# Designing a minibinder against eIF5A

The target is eukaryotic translation initiation factor 5A-1/2 (eIF5A) from Magnoliopsida.

Target sequence: MSDEEHHFESKADAGASKTYPQQAGTIRKSGYIVIKGRPCKVVEVSTSKTGKHGHAKCHFVAIDIFNGKKLEDIVPSSHNCDVPHVNRTDYQLIDISEDGFVSLLTENGNTKDDLRLPTDDALLNQVKGGFEEGKDLVLSVMSAMGEEQICAVKDIGTKS

Starting binder sequence: SLPEEVVEQMLINIRYLVLRLKKLREARILANMLSFYVFMRNFEMGIEIMRELLEVAKGYSPEEVSEKDVETMRNILRIMEEAVQ

A model of the two together, with the target as the first chain:
Amino acid sequence: MSDEEHHFESKADAGASKTYPQQAGTIRKSGYIVIKGRPCKVVEVSTSKTGKHGHAKCHFVAIDIFNGKKLEDIVPSSHNCDVPHVNRTDYQLIDISEDGFVSLLTENGNTKDDLRLPTDDALLNQVKGGFEEGKDLVLSVMSAMGEEQICAVKDIGTKS
Amino acid sequence: SLPEEVVEQMLINIRYLVLRLKKLREARILANMLSFYVFMRNFEMGIEIMRELLEVAKGYSPEEVSEKDVETMRNILRIMEEAVQ
């Protein structure tokens, strides 16, 4: 009843500027959605007419963009979902500290020192190994809802 | 602007410096920054970073930063200075 209008008219408060509302029926595969307070990337969307009273419902299967956990949600297609603002920024790796923090060069010439090495073993080994070999590594940092994480690495140095 | 081959050779020489300076953290950081600025063809910043690296190098012994290492640094600096004339 009024929930649909309230959700539809509901925009981010000052405290909710990390997300924006979007109607569930418009959220597609590879889009983003908040499920149980987590920023997730949608891997599957299906629509069913078997919802209560025959209302169309969207079934989202999504992956938490930081911890990789699979999350699901079922939302009436006419209802608003929260969609996170997701940013990806590339930085040049200039140092790895003994404590396992990376130092990244920003486009302004400043340094960013507040991120730890990635916890995914393959990514960790690629970053540490490439750094040890003197490779020029660019690290991609994903950010959403107050969290940041190194999510990719690329060698941009000399040609092989 | 510099020929692509010259930039590629500079990057190879900088990578050699990065490996040589691996245990000298302050020098290593500057060498890594230099590599990215040369890759981006930002030679004005590359010059600033190399001058800082040469100053930092004065604080190390010849066993840590050899005369050959310093010569390599000065050659790279010279090339960048010519590029921004």
């Amino acid at each position: 009843m009024s929930d649909e209008e309230h959700h539809f008219e509901s925009k981010a408060d000052a405290g909710a500027s990390k997300t924006y509302p979007q109607q569930a029926g418009t959220i597609r595969k590879s889009g983003y959605i908040v499920i149980k307070g987590r920023p997730c990337k949608v891997v599957e969307v299906s629509t069913s007419k078997t919802g209560k009273h025959g209302h169309a419902k969207c079934h989202f299967v999504a992956i938490d963009i930081f911890n990789g956990k699979k999350l699901e949600d079922i939302v009436p297609s006419s209802h608003n979902c929260d969609v996170p603002h997701v940013n990806r920024t590339d930085y040049q790796l200039i140092d790895i500290s003994e404590d396992g923090f990376v130092s990244l060069l920003t486009e302004n010439g400043n340094t960013k020192d507040d991120l730890r090495l990635p916890t995914d073993d393959a990514l960790l080994n690629q970053v540490k190994g490439g750094f040890e070999e003197g490779k020029d590594l660019v690290l991609s940092v994903m950010s959403a809802m107050g969290e940041e994480q190194i999510c990719a690495v690329k060698d941009i140095g000399t040609k092989s | 602007s510099l020929p692509e081959e010259v930039v590629e050779q500079m990057l190879i020489n900088i990578r050699y410096l990065v490996l040589r300076l691996k245990k000298l953290r302050e020098a290593r950081i500057l060498a890594n920054m230099l590599s990215f600025y040369v890759f981006m063809r930002n030679f004005e910043m590359g010059i600033e970073i190399m001058r800082e690296l040469l100053e930092v190098a004065k604080g190390y012994s010849p066993e840590e930063v050899s005369e050959k290492d310093v010569e390599t640094m000065r050659n790279i600096l010279r090339i960048m200075e010519e590029a921004v004339q």

None of these binders has been made or assayed, so all structures and outcomes are computed predictions.

## Helix 2 and the target's strands

What does F36S, in the binder's second helix, do to the starting design?

The mutant underperforms by a wide margin in silico. Binder F36 rests against target Q92, I94, D136, L137 and I156, whereas the serine version cannot be placed reliably on the target. Either the loss of the ring or the arrival of a polar hydroxyl beside hydrophobic side chains could be responsible, and this mutant alone cannot separate the two. The starting design remains the current lead.

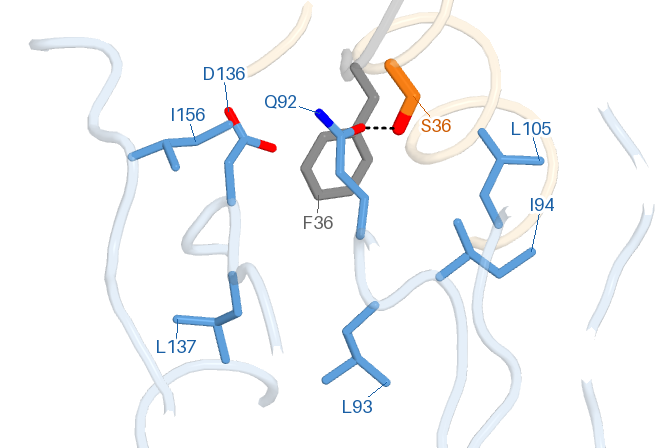
F36S, with the old side chain in gray, the new one in orange, and target residues including Q92, I94, D136 and I156 in blue. Throughout, dashed lines are the polar contacts of just the one model drawn; some don't hold up in repeat predictions, and the text doesn't count them.

How does the binder fare with R28M, two turns earlier on that helix?

The predicted effect is strongly negative. Binder R28 forms a salt bridge with target D95 and leans on target F131; with methionine, no dependable binding arrangement emerges. Methionine is long and flexible but uncharged, which suggests that nonpolar contact alone is insufficient here. R28 stays.

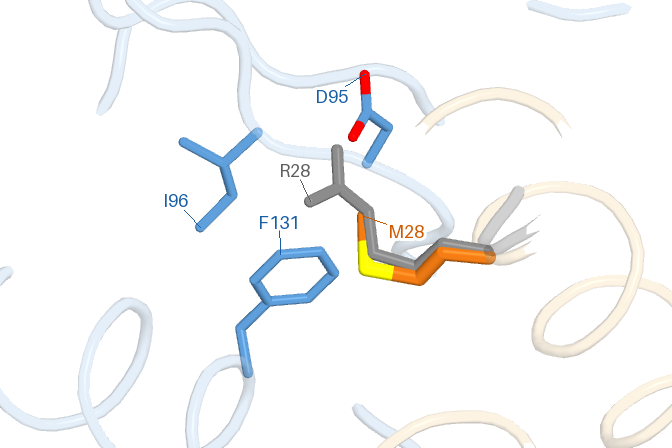
R28M, laid onto the earlier design's pose, beside target D95, I96 and F131.

Back at binder position 36, what follows from F36A?

This mutant outperforms the current lead in silico. Alanine keeps only the contact with target Q92, and elsewhere binder R15 loses its hydrogen bond to the backbone of target E133, so the contacts do not explain the gain. The ring is evidently dispensable. Serine's trouble may instead lie in its polarity or its weaker tendency to form a helix, since alanine is similarly small but nonpolar and helix-favoring. F36A is carried forward.

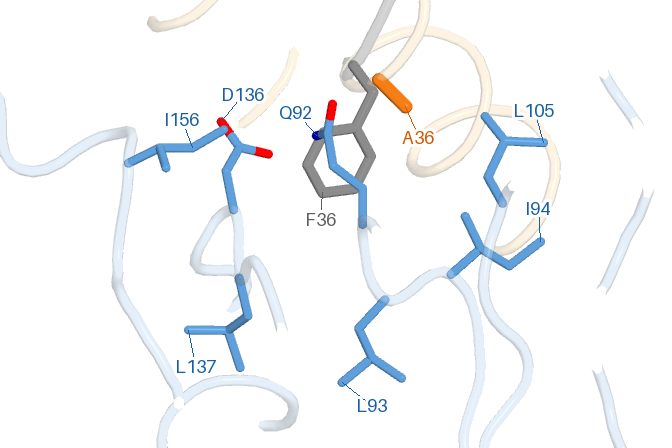
F36A among target residues including Q92, I94, L137 and I156.

What happens when I29R puts a charge on helix 2?

The predicted effect is positive. Binder I29 simply lies against target D95, while arginine forms a salt bridge with it and a hydrogen bond to target S103. A long, positively charged hydrogen-bond donor appears to suit this acidic, polar patch better than a hydrocarbon does. The current lead now carries I29R/F36A.

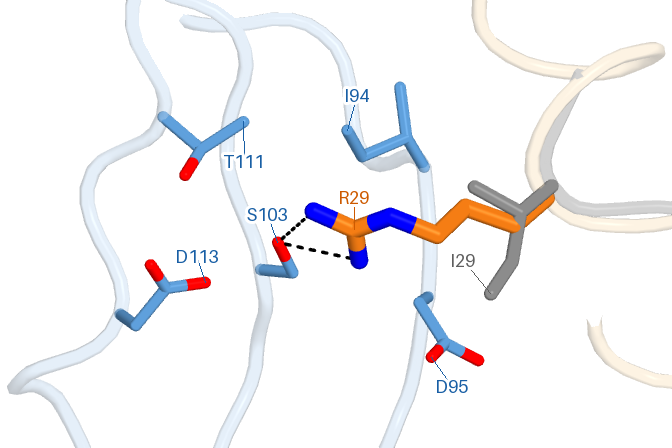
I29R with target I94, D95, S103, T111 and D113.

Does S35T, which adds a methyl group on helix 2, make a difference?

It underperforms severely in silico. Binder S35 hydrogen-bonds to target D136, and although threonine also has a hydroxyl, the modelled complex becomes uncertain. Branching close to the backbone may crowd the site, misdirect the hydroxyl or strain the helix. Serine is retained.

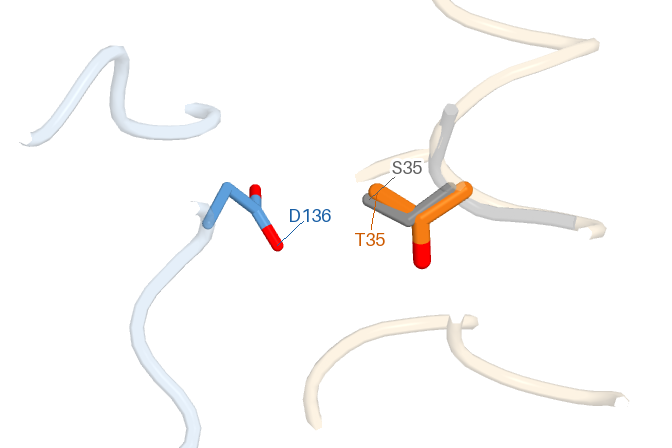
S35T next to target D136.

How does Y37L, an exchange of aromatic for aliphatic on helix 2, compare with the current lead?

Its predicted effect is negative. Leucine touches target L105 just as tyrosine does, and contacts even appear from binder R25, R29 and M45 to target S97, D95 and G109, respectively. These changes leave the decline unexplained, though a broad ring may cover target L105 better. Y37 stays.

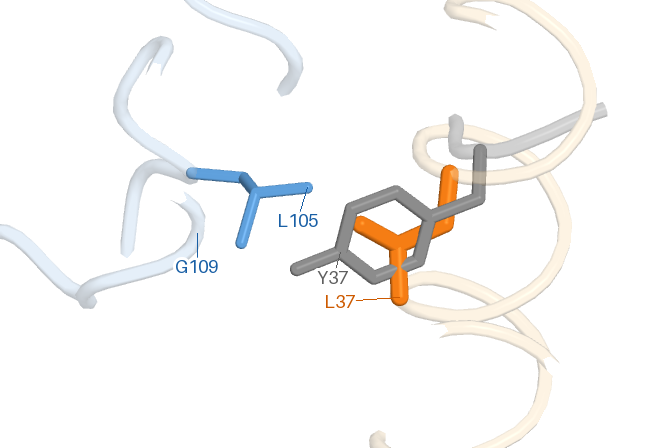
Y37L beside target L105 and G109.

## Around the target's D136 loop and C-terminal stretch

What comes of reversing a charge on helix 1 with R15D?

The mutant underperforms greatly in silico. In the current lead, binder R15 only rests against target G157, yet with aspartate the binder finds no convincing position. Target D136 and D155 are nearby, so repulsion between like charges is a plausible cause. The mutation is dropped.

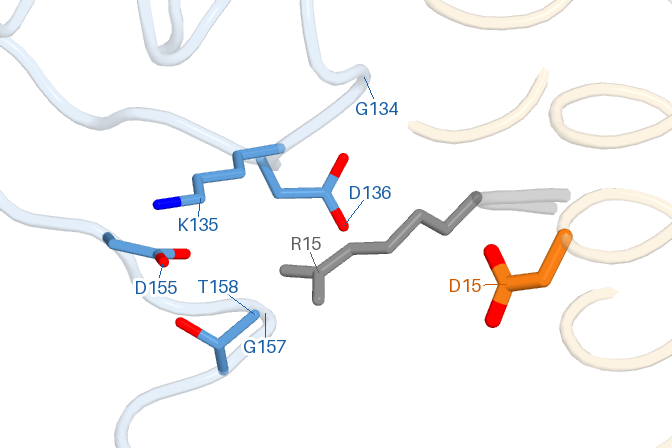
R15D near target residues including K135, D136, D155 and G157.

On helix 2, what is the effect of trading one ring for another with F39H?

The predicted effect is positive. Binder F39 contacts target I156, and histidine preserves that contact while adding a hydrogen bond to target D136. Binder R25 also settles against target D95. The likely advantage is that a polar ring can serve a hydrophobic neighbor and an acidic one at once. The current lead becomes I29R/F36A/F39H.

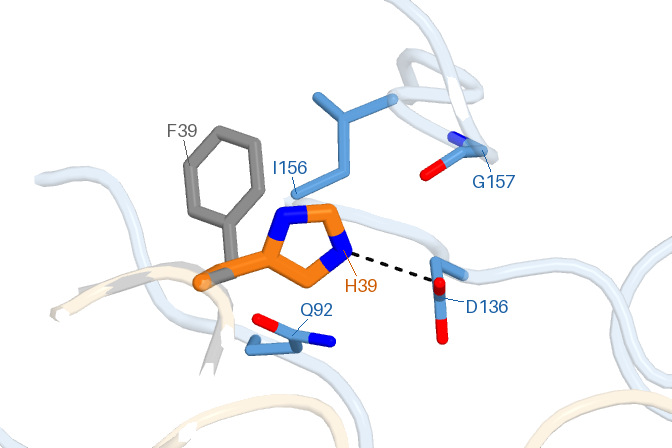
F39H with target Q92, D136, I156 and G157.

## The surfaces at target F131 and L105

How does the design respond to a large aromatic side chain on helix 2, through R28W?

It underperforms heavily in silico. Tryptophan keeps the contact with target F131 but gives up the salt bridge to target D95, and the surrounding interface shifts. Binder K22 and R25 gain hydrogen bonds to the backbones of target E132 and I96, respectively, and binder N32 meets target F131. Meanwhile, binder R15, L19 and R25 lose their respective packing against target D136, G134 and D95.

Together with R28M, this suggests that the position needs arginine's charge or shape, which hydrophobic bulk does not replace. The current lead is unchanged.

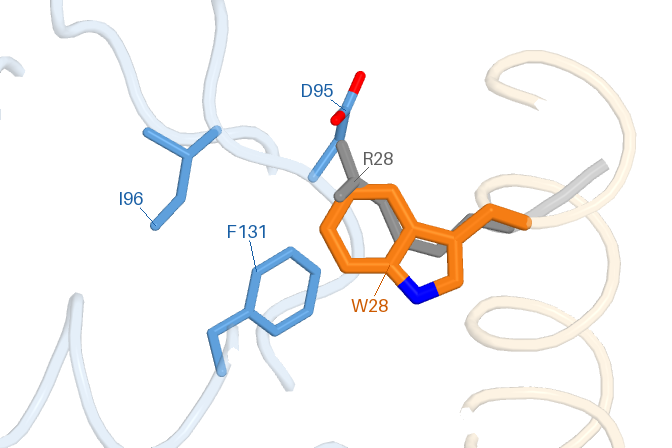
R28W beside target D95, I96 and F131.

What if Y37F removes the hydroxyl from the tyrosine on helix 2?

The predicted effect is roughly neutral. Phenylalanine still lies against target L105 and also reaches target G109. Given the result with leucine, the ring seems to matter more than the hydroxyl. Elsewhere, binder H39 gains packing against target D136, and binder R28 loses its salt bridge to target D95, a caution against attributing all of R28's value to that bridge. Y37F is not adopted.

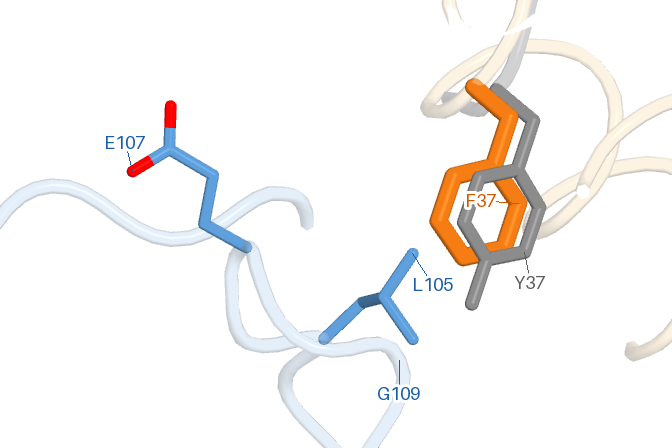
Y37F with target L105, E107 and G109.

## Behind the binding face

Does L34I, which moves a side-chain branch on helix 2, change the prediction?

The mutant performs about level with the current lead. Neither residue has a lasting contact with the target. Binder R15 moves from target D136 toward G134 and hydrogen-bonds to the E133 backbone, while binder H39 fits against target D136, with no evident net benefit. L34 stays.

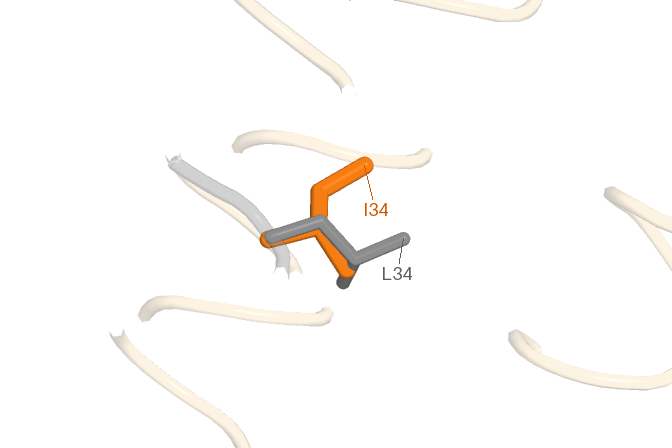
L34I, with no target residue close enough to be drawn.

What does the smaller, more polar side chain of I49T do in helix 3?

It makes little difference in silico. The position has no steady contact with the target before or after, and the interface contacts are unchanged. The current lead keeps isoleucine.

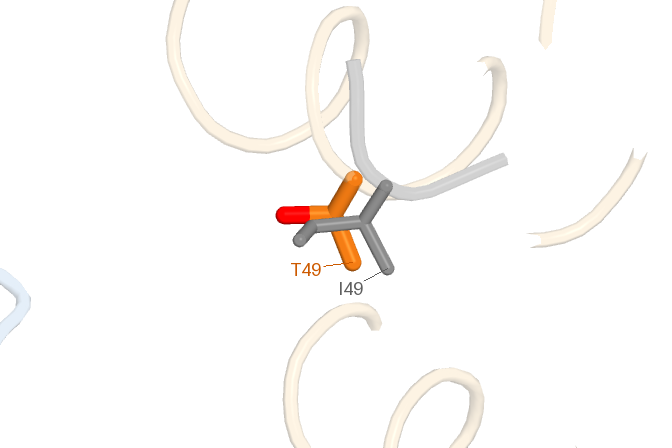
I49T, with no target residue within drawing range.

How does P62E, in a binder loop, turn out?

The predicted effect is negligible. Glutamate adds charge and backbone freedom, but like proline it does not engage the target, which probably explains the tolerance. It is not carried forward.

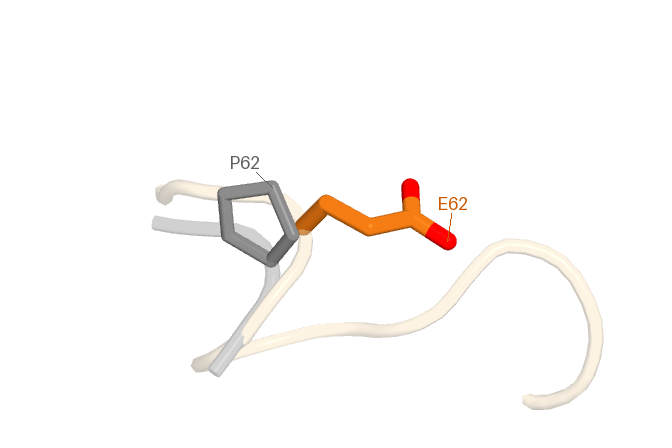
P62E, shown without any nearby target residue.

What does the charge reversal R20E do on helix 1?

It roughly matches the current lead in silico. Neither side chain holds a target contact, though binder R15 trades target D136 for G134 and binder H39 gains packing against D136. The contrast with R15D suggests that the cost of an acidic residue on this helix depends on whether it faces the target. R20 remains.

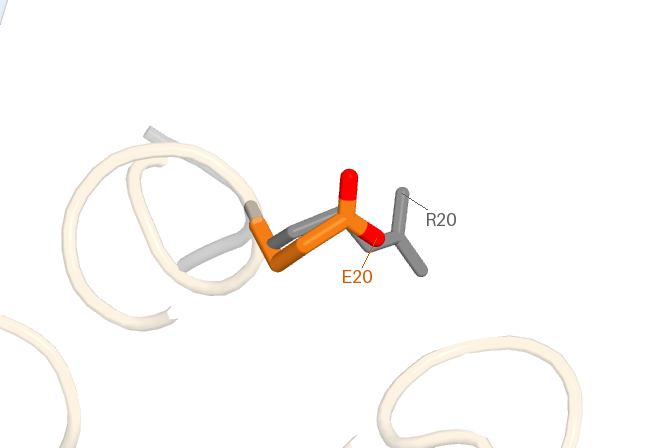
R20E, with no target residue near enough to show.

What follows when F43Y adds a hydroxyl in helix 3?

The predicted effect is again about neutral. Neither ring makes a persistent contact with the target, so the hydroxyl apparently finds no partner there. The current lead stands.

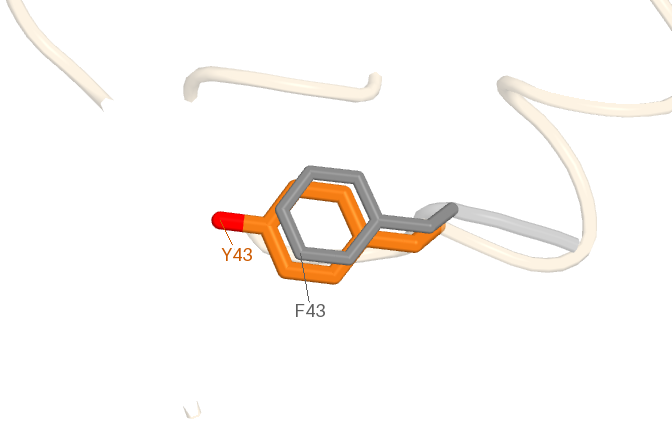
F43Y, with no target residue in the close-up.

How does I14M, with its more flexible side chain on helix 1, compare?

It performs on a par with the current lead in silico. Neither residue steadily touches the target. Binder R15 and H39 rearrange just as they do with L34I, which suggests that these contacts switch easily among similarly favorable arrangements. I14 is kept.

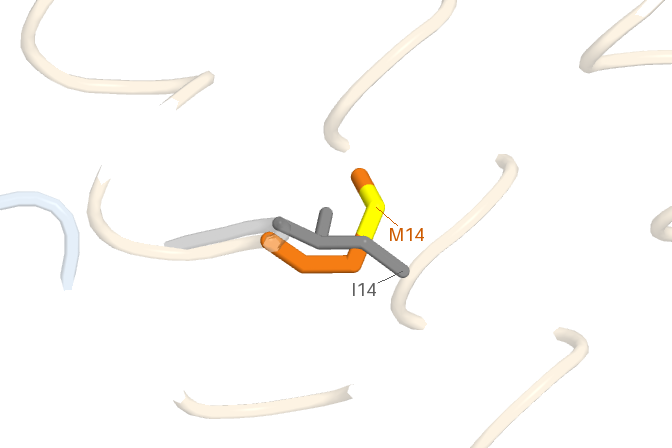
I14M, with no target residue close enough to appear.

## The target's C-terminal tail and D136

What is the result of removing a negative charge from helix 1 with E8N?

Predicted binding is essentially unchanged. Although binder E8 forms a salt bridge with target K159 in the starting design, it only grazes target T158 in the current lead, and asparagine merely brushes K159. Binder R15 and H39 shift as they do with I14M. This peripheral position appears to contribute little, and E8 stays.

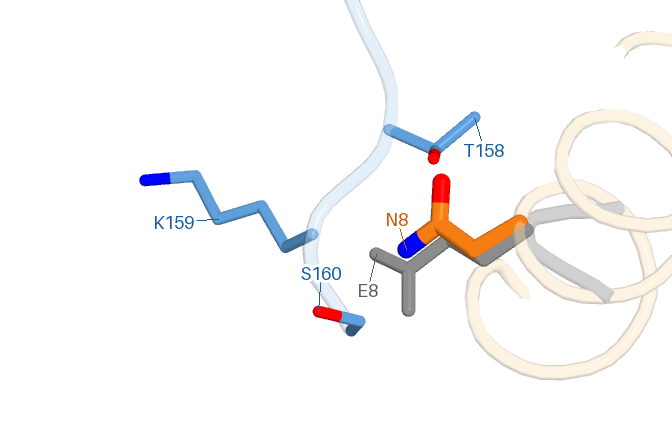
E8N near target T158, K159 and S160.

What happens when S35Y places a helix 2 hydroxyl at the end of a ring?

The predicted effect is sharply negative. Serine's hydrogen bond to target D136 gives way to a complex too uncertain to interpret. Threonine and tyrosine both keep a hydroxyl and both add bulk, so the site probably requires serine's small size and particular geometry. The mutation is discarded.

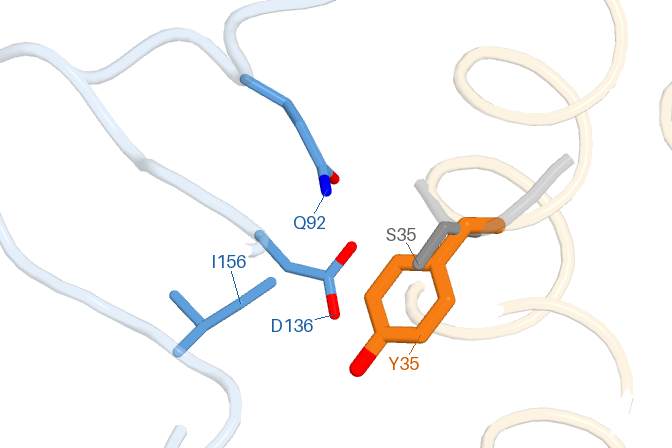
S35Y beside target Q92, D136 and I156.

## The whole interface

The best design overall carries I29R/F36A/F39H and outperforms the starting design by a large margin in silico, with a confidently predicted interface.

Final binder sequence: SLPEEVVEQMLINIRYLVLRLKKLREARRLANMLSAYVHMRNFEMGIEIMRELLEVAKGYSPEEVSEKDVETMRNILRIMEEAVQ

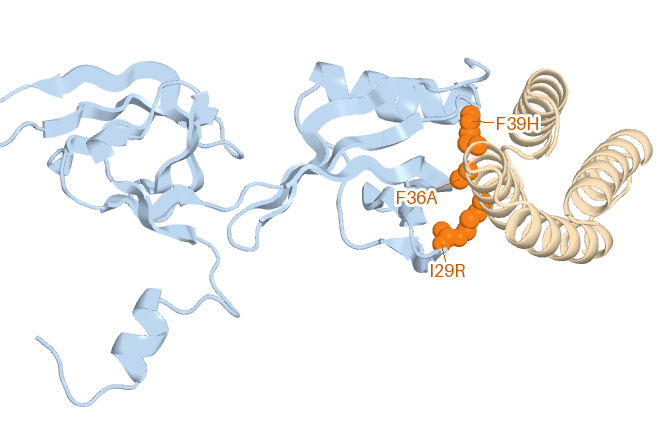
The final complex, with the target in pale blue, the binder in pale orange, and the side chains of I29R/F36A/F39H as orange spheres.

The predictions favor a binder whose second helix carries most of the interface. Binder R25, R28 and R29 form salt bridges with target D95, with R28 also lying against target F131 and R29 hydrogen-bonding to target S103. Binder N32 and M33 cover target I94, and N32 bonds to its backbone, although no mutant tests positions 25, 32 or 33.

Further along the helix, the favored side chains are a small serine at 35 for target D136, a small nonpolar alanine at 36 against target Q92, an aromatic ring at 37 over target L105, and histidine at 39 to meet both target D136 and I156. On helix 1, arginine is preferred to aspartate at 15, flanked by binder I12 against target T158 and binder L19 against target E133 and G134.

The predictions argue against hydrophobic replacements at binder position 28, added bulk at 35, serine at 36, leucine at 37 and negative charge at 15. The mutations tried at the periphery or away from the target leave predicted binding about where it is.